# A nanobody against a bacterial DUF4214 protein

The target is a bacterial protein containing DUF4214, a domain of unknown function; the sequence used may be just one domain of it.

Target sequence: MKSALDEQIREFSPVDGSFLPLEGYFEEAFSSADPSEYYDAIFNLFERFPDDDGAGVFWSALHGMEAVGGYEEKLLAYFQRYPSEMTRTMLRRIRNSGVKQIGTTTIEGLL

Starting nanobody (VHH): DVQLQASGGGSVQAGGSLRLSCVASQNLSSFSYLGWYRQVPGSQRERVALIVFSYINYAGSVEGRFTISRDNAKNSIYLQMNNLKPEDSAVYYCRAESRDEYWGQGTQVTVSS

Predicted structure:
Amino acid sequence: MKSALDEQIREFSPVDGSFLPLEGYFEEAFSSADPSEYYDAIFNLFERFPDDDGAGVFWSALHGMEAVGGYEEKLLAYFQRYPSEMTRTMLRRIRNSGVKQIGTTTIEGLL
Amino acid sequence: DVQLQASGGGSVQAGGSLRLSCVASQNLSSFSYLGWYRQVPGSQRERVALIVFSYINYAGSVEGRFTISRDNAKNSIYLQMNNLKPEDSAVYYCRAESRDEYWGQGTQVTVSS
């Protein structure tokens, strides 16, 4: 179900450089019945702030997606469209875990 | 520097219970990922349980028997292990992560048949 929370993540802009309000949004997303409904909003956020980790706040979303799973095909698509520091980090973490491919795409070739 | 101190391991007969504890040197709220892992000699470390926000997940082999929890006031993560089986014997490690990952030193669990 798309929701107001999905839009809050997609439309988020920091005030005075603060990404802290995202912590509450991510908490709500990852306590929902299906956190994967918010993956596109989160990857959109990473794409809008490609050189940032949200003063560490984006790592909470990274860990949530890694815990829930089912993000790897979307990660690849977003990275190939517009690489960001967070999507690059997520790919490195998949490679470092011993995984060589997402679908038919070799991770090492991307990095 | 973040320090994680794991404890609560020991020897128990099959069907028994143990509670593992892991005390962090700083507030647990500074970590976005908390987990318990286990390792038998010669194998890779495997994830047993995790917490991210309110999301909790277990390895299939322990689901229904193990419970991960946290107590922010005590900076502690717990693993309650019930109905233990010999195949649960391993060194158990706690993990906490933000940008960097931190591991406890491990605590041995031995379950005899």

Both chains are numbered sequentially, without an antibody numbering scheme. The target's site is mostly helical, comprising E23, F26, E27, F30 and S31, then W59, S60, H63, G64, A67 and V68, and finally R93. A loop adds D53, A55 and G56.

All structures and effects here come from computation, and none was measured experimentally. Each design modifies the best one so far, called the reference. Replacements always refer to the nanobody.

## S32D and E101M

S32 in CDR1 rests against target S60 and hydrogen-bonds to H63, while E101 in CDR3 has no lasting contact. With both replaced, the design ranks lower. D32 hydrogen-bonds to both target residues but sits near the target's E23, so repulsion may offset the extra bond. M101 stays off the interface.

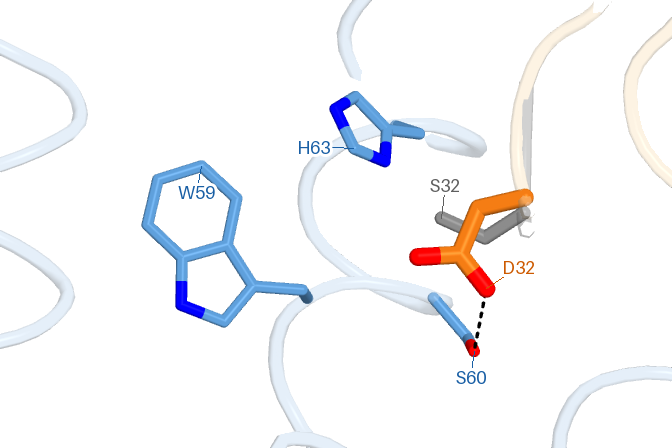
S32D beside W59, S60 and H63, with the old side chain gray, the new one orange and target residues blue. Each close-up shows one of several predicted models, with close polar atoms joined by dashes; the description keeps to bonds found in a majority of the models.

## S32Y, Y33L and F53Y

Alongside S32, these replacements alter Y33, which leans on target H63, and F53 in CDR2, which lies against target F26, E27, F30 and S60. The modelled interface deteriorates sharply. No reliable pose emerges, so new contacts cannot be read; crowding by a tyrosine at position 32 is one possibility.

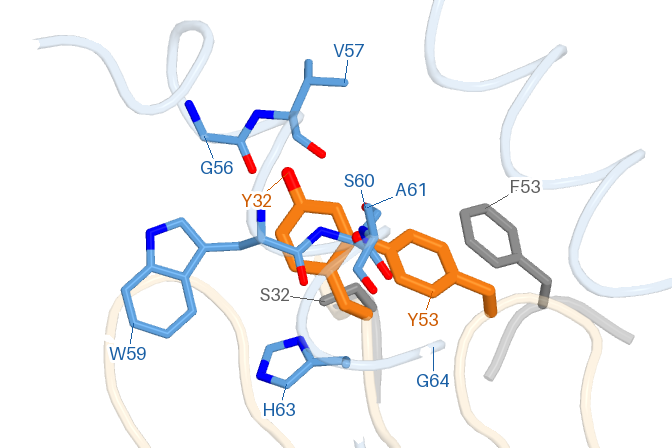
F53Y and S32Y, overlaid on the reference pose, near target W59, S60, H63 and G64.

## S30R

S30 in CDR1 has no consistent partner on the target. Arginine leaves the ranking essentially unchanged. It finds no partner either, and the replacement is dropped.

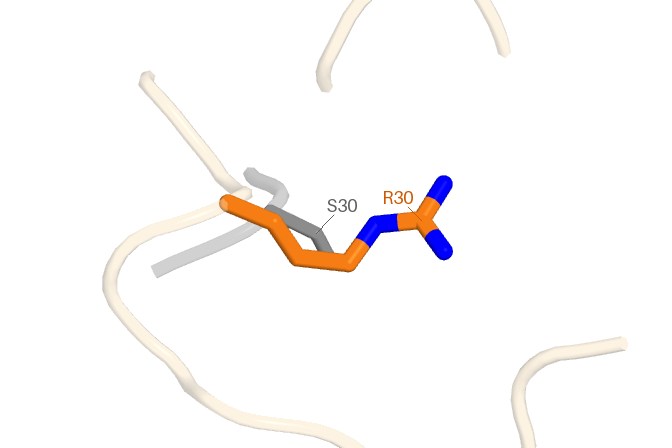
S30R, with no target residue close enough to draw.

## S54W, Y55W and S98M

In CDR2, S54 grazes target F30 and S31, and Y55 covers A67 and V68; S98 in CDR3 brushes target W59 and H63. Predicted binding is much weaker. The pose becomes uncertain, perhaps because adjacent tryptophans are too bulky for this surface.

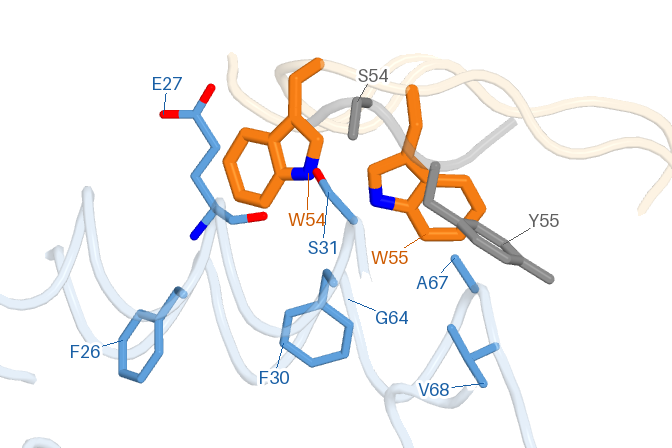
Y55W and S54W near target F30, S31, A67 and V68.

## S32D, R95H and S98F

Here S32 changes along with two CDR3 residues: R95, which sits near the target's like-charged R93, and the lightly engaged S98. The combination is predicted to destabilize the complex. H95 makes no lasting contact, and F98 reaches target G56. D32 bonds to target S60 but not H63, a loss that may outweigh any relief from repulsion.

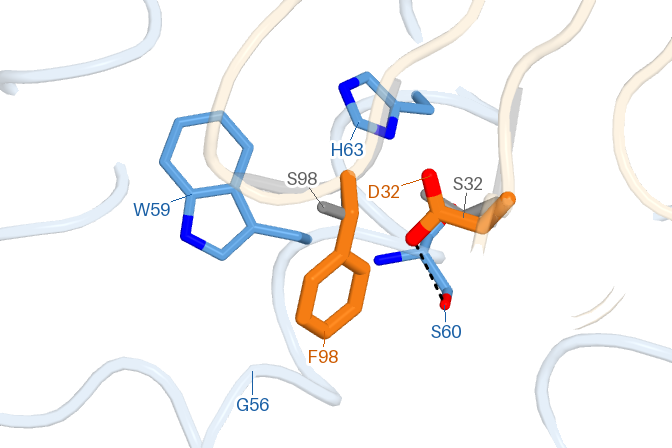
S32D and S98F beside target G56, W59, S60 and H63.

## S32Q and L50F

These replacements pair S32, hydrogen-bonded to target H63, with L50 in CDR2, which touches target A67. The design ranks far lower. Q32 lies against S60 and H63 without the hydrogen bond, and F50 still meets only A67. The lost bond or the added bulk could be responsible.

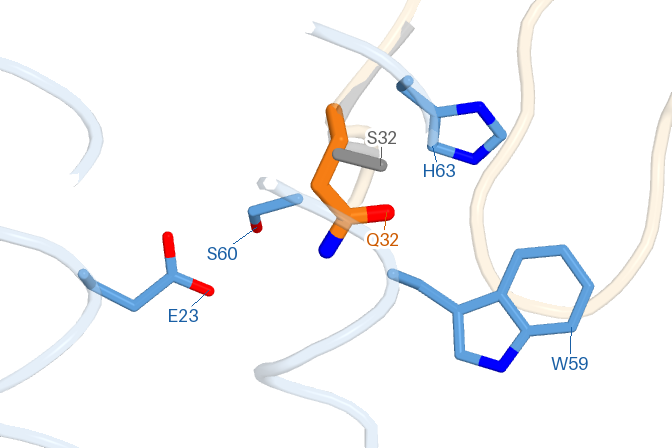
S32Q beside target E23, W59, S60 and H63.

## F53R and S54Q

F53 occupies the target patch around F26 and F30, with S54 at its edge. Replacing both makes predicted binding much weaker. R53 forms a salt bridge with target E27 and Q54 bonds to the F30 backbone, but the ring's contacts vanish, as do those of nanobody S32 with S60, Y55 with A67 and R99 with W59. Polar gains apparently cannot repay the lost packing.

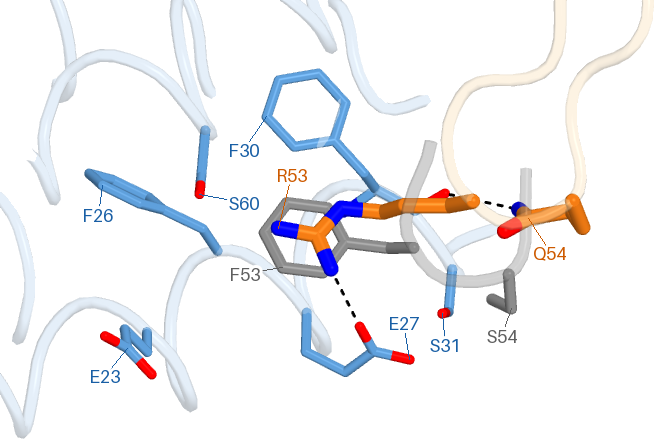
F53R and S54Q facing target F26, E27, F30 and S31.

## Y33R and Y55E

Two tyrosines become charged: Y33, on target H63, and Y55, on A67 and V68. The modelled interface deteriorates badly. R33 keeps H63 but approaches the target's positive R93, while E55 retains only A67. The pose shifts and nanobody E97 loses its salt bridge to R93. Repulsion and a carboxylate on a nonpolar surface are both plausible causes.

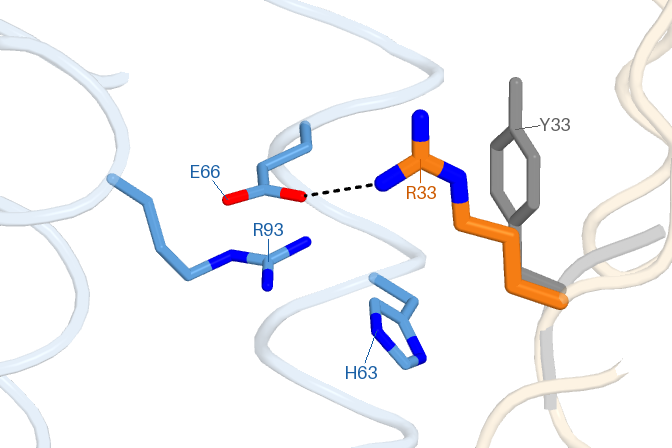
Y33R near target H63, E66 and R93.

## S98M

S98, in marginal contact with target W59 and H63, is now replaced alone. Predicted binding is stronger, and this design becomes the reference. The backbone of M98 hydrogen-bonds to H63, suggesting a better-seated loop more than any specific need for methionine.

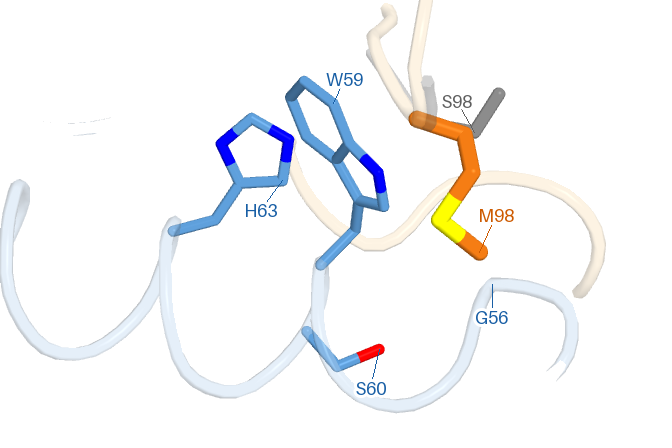
S98M beside target G56, W59, S60 and H63.

## Y55I and N57K

Y55 covers target A67 and V68, while N57, also in CDR2, has no stable partner. The modelled interface improves, and both replacements are carried forward. I55 lies against target F30 and A67, a suitable setting for a branched hydrocarbon, and K57 hydrogen-bonds to the A67 backbone. These gains seem to outweigh the contacts that nanobody L50 loses with A67 and V52 with G64.

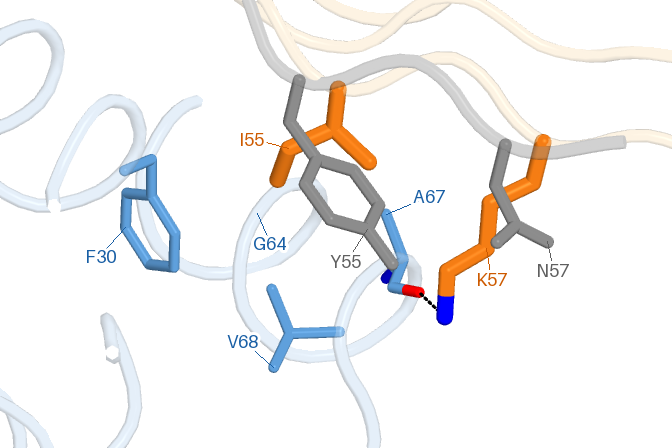
Y55I and N57K near target F30, G64, A67 and V68.

## L28I

L28 in CDR1 does not engage the target. With isoleucine, predicted binding is about the same. The new side chain is equally uninvolved, and the reference stands.

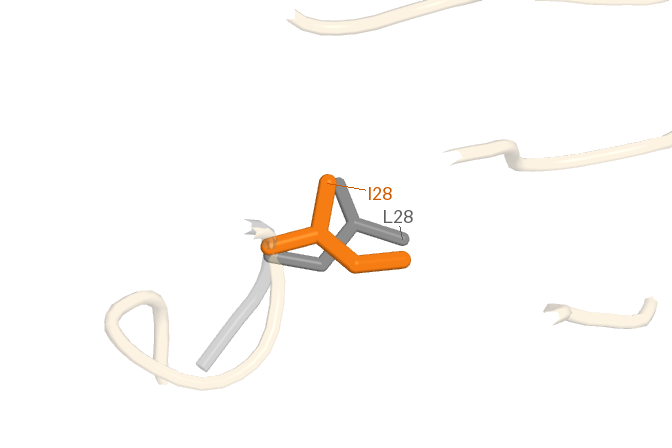
L28I, with no target residue within drawing range.

## I55T and R99Q

I55 contacts target F30 and A67; R99 in CDR3 forms a salt bridge with target D53 and lies against W59. The pair is predicted to destabilize the complex considerably. The smaller, more polar T55 loses F30, and neutral Q99 keeps W59 but loses the salt bridge. Either loss could explain the drop.

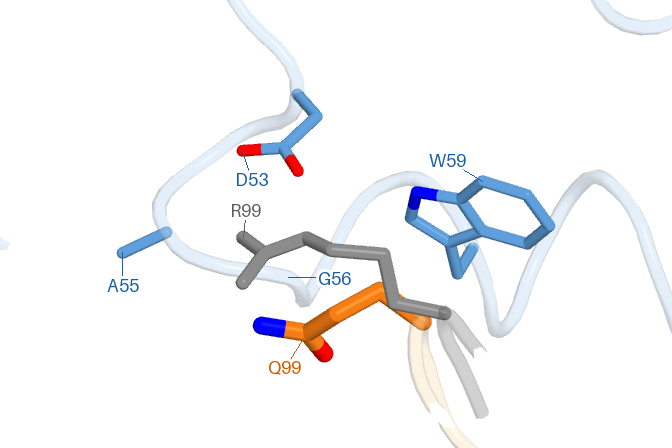
R99Q beside target D53, A55, G56 and W59.

## F53I

This replacement isolates F53, whose ring spans target F26, E27, F30 and S60. The design ranks lower. I53 keeps the other partners but misses F26, and a new bond from nanobody S54 to the target's F30 backbone does not compensate. The patch seems to need the ring's reach as well as its hydrophobicity.

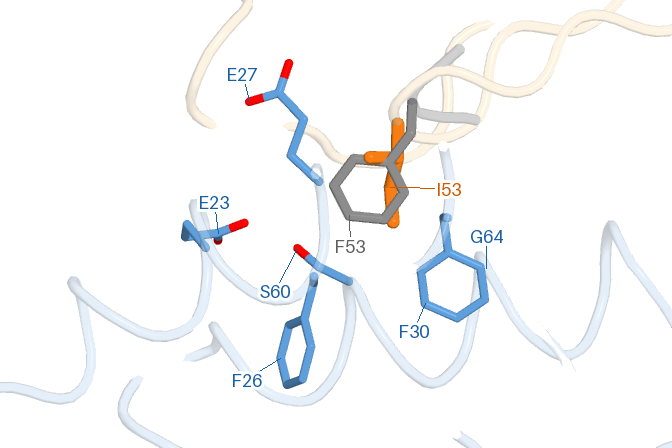
F53I against target F26, E27, F30 and S60.

## K57M

K57 donates a hydrogen bond to the backbone of target A67. With methionine, predicted binding is weaker. M57 is similarly long but has no side-chain donor and only skims A67, which suggests that the lysine's bond contributes.

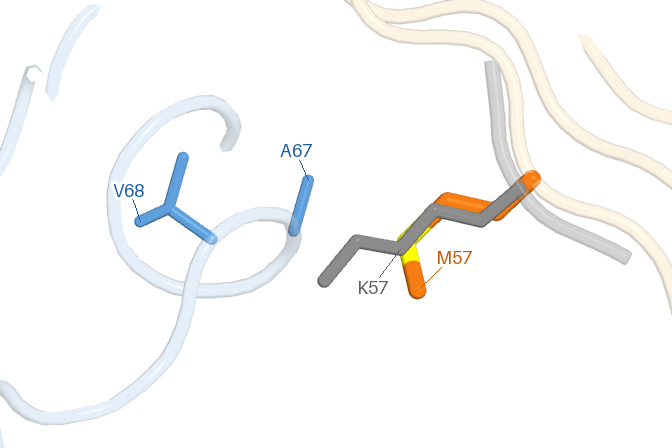
K57M near target A67 and V68.

## S30R, M98G and D100E

Neither S30 nor CDR3's D100 holds a target contact, and in the current reference M98 only brushes the target around W59 and H63. The three replacements together are predicted to stabilize the complex, giving a new reference. R30 and E100 remain unpartnered and G98 is marginal, but nanobody R99 now also reaches target A55. Glycine may let the loop settle, though the contacts explain little and no replacement can be credited alone.

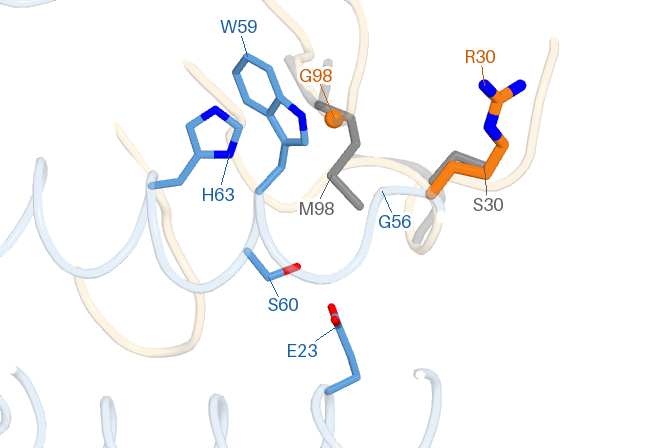
M98G and S30R, with target E23, G56, W59, S60 and H63 drawn.

## E97T

E97 in CDR3 rests against target H63, hydrogen-bonds to it and forms a salt bridge with R93. With threonine, the design ranks far lower. T97 still touches H63 but makes neither polar interaction, and contacts gained in CDR2 do not make up the difference. The glutamate's length and charge probably both matter.

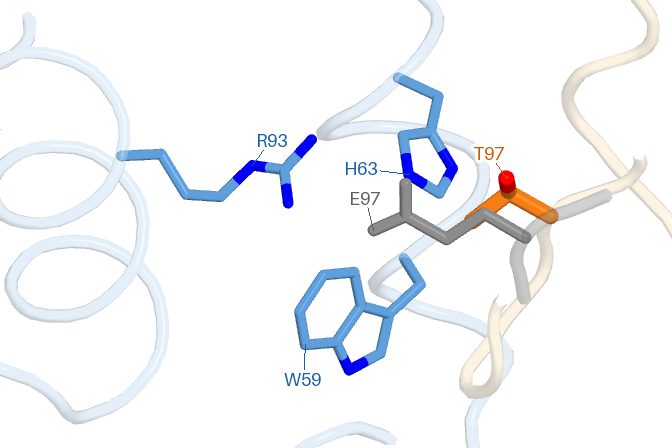
E97T near target W59, H63 and R93.

## The resulting design

The best design overall differs from the start by S30R, Y55I, N57K, S98G and D100E. It ranks far higher than the starting nanobody, and its interface is predicted with confidence.

Final sequence: DVQLQASGGGSVQAGGSLRLSCVASQNLSRFSYLGWYRQVPGSQRERVALIVFSIIKYAGSVEGRFTISRDNAKNSIYLQMNNLKPEDSAVYYCRAEGREEYWGQGTQVTVSS

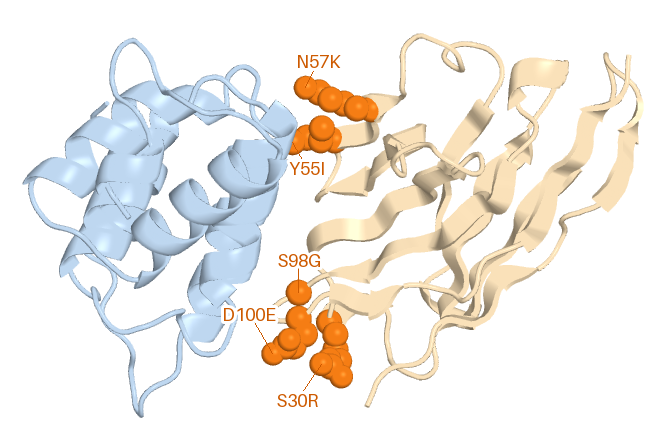
The whole final complex, with the target pale blue, the nanobody pale orange and side chains that differ from the start as orange spheres.

## What this target wants

The predictions favor a nanobody that surrounds target H63 with S32, Y33, V52 and E97. Single replacements give the clearest support for glutamate at 97, linking target H63 and R93; phenylalanine at 53, covering target F26 and F30; and a donor such as lysine at 57, reaching the target's A67 backbone.

Combined replacements suggest keeping a compact hydrophobe at 55 against target F30 and A67, arginine at 99 for target D53 and W59, and a small serine at 32. Position 98 accepts methionine or glycine, while the replacements tried alone at 28 and 30 make little difference.

The models argue against tryptophans together at 54 and 55, charges in place of the interface aromatics, and removal of the CDR3 salt bridges. An added polar contact is not enough when it costs the packing that was already there.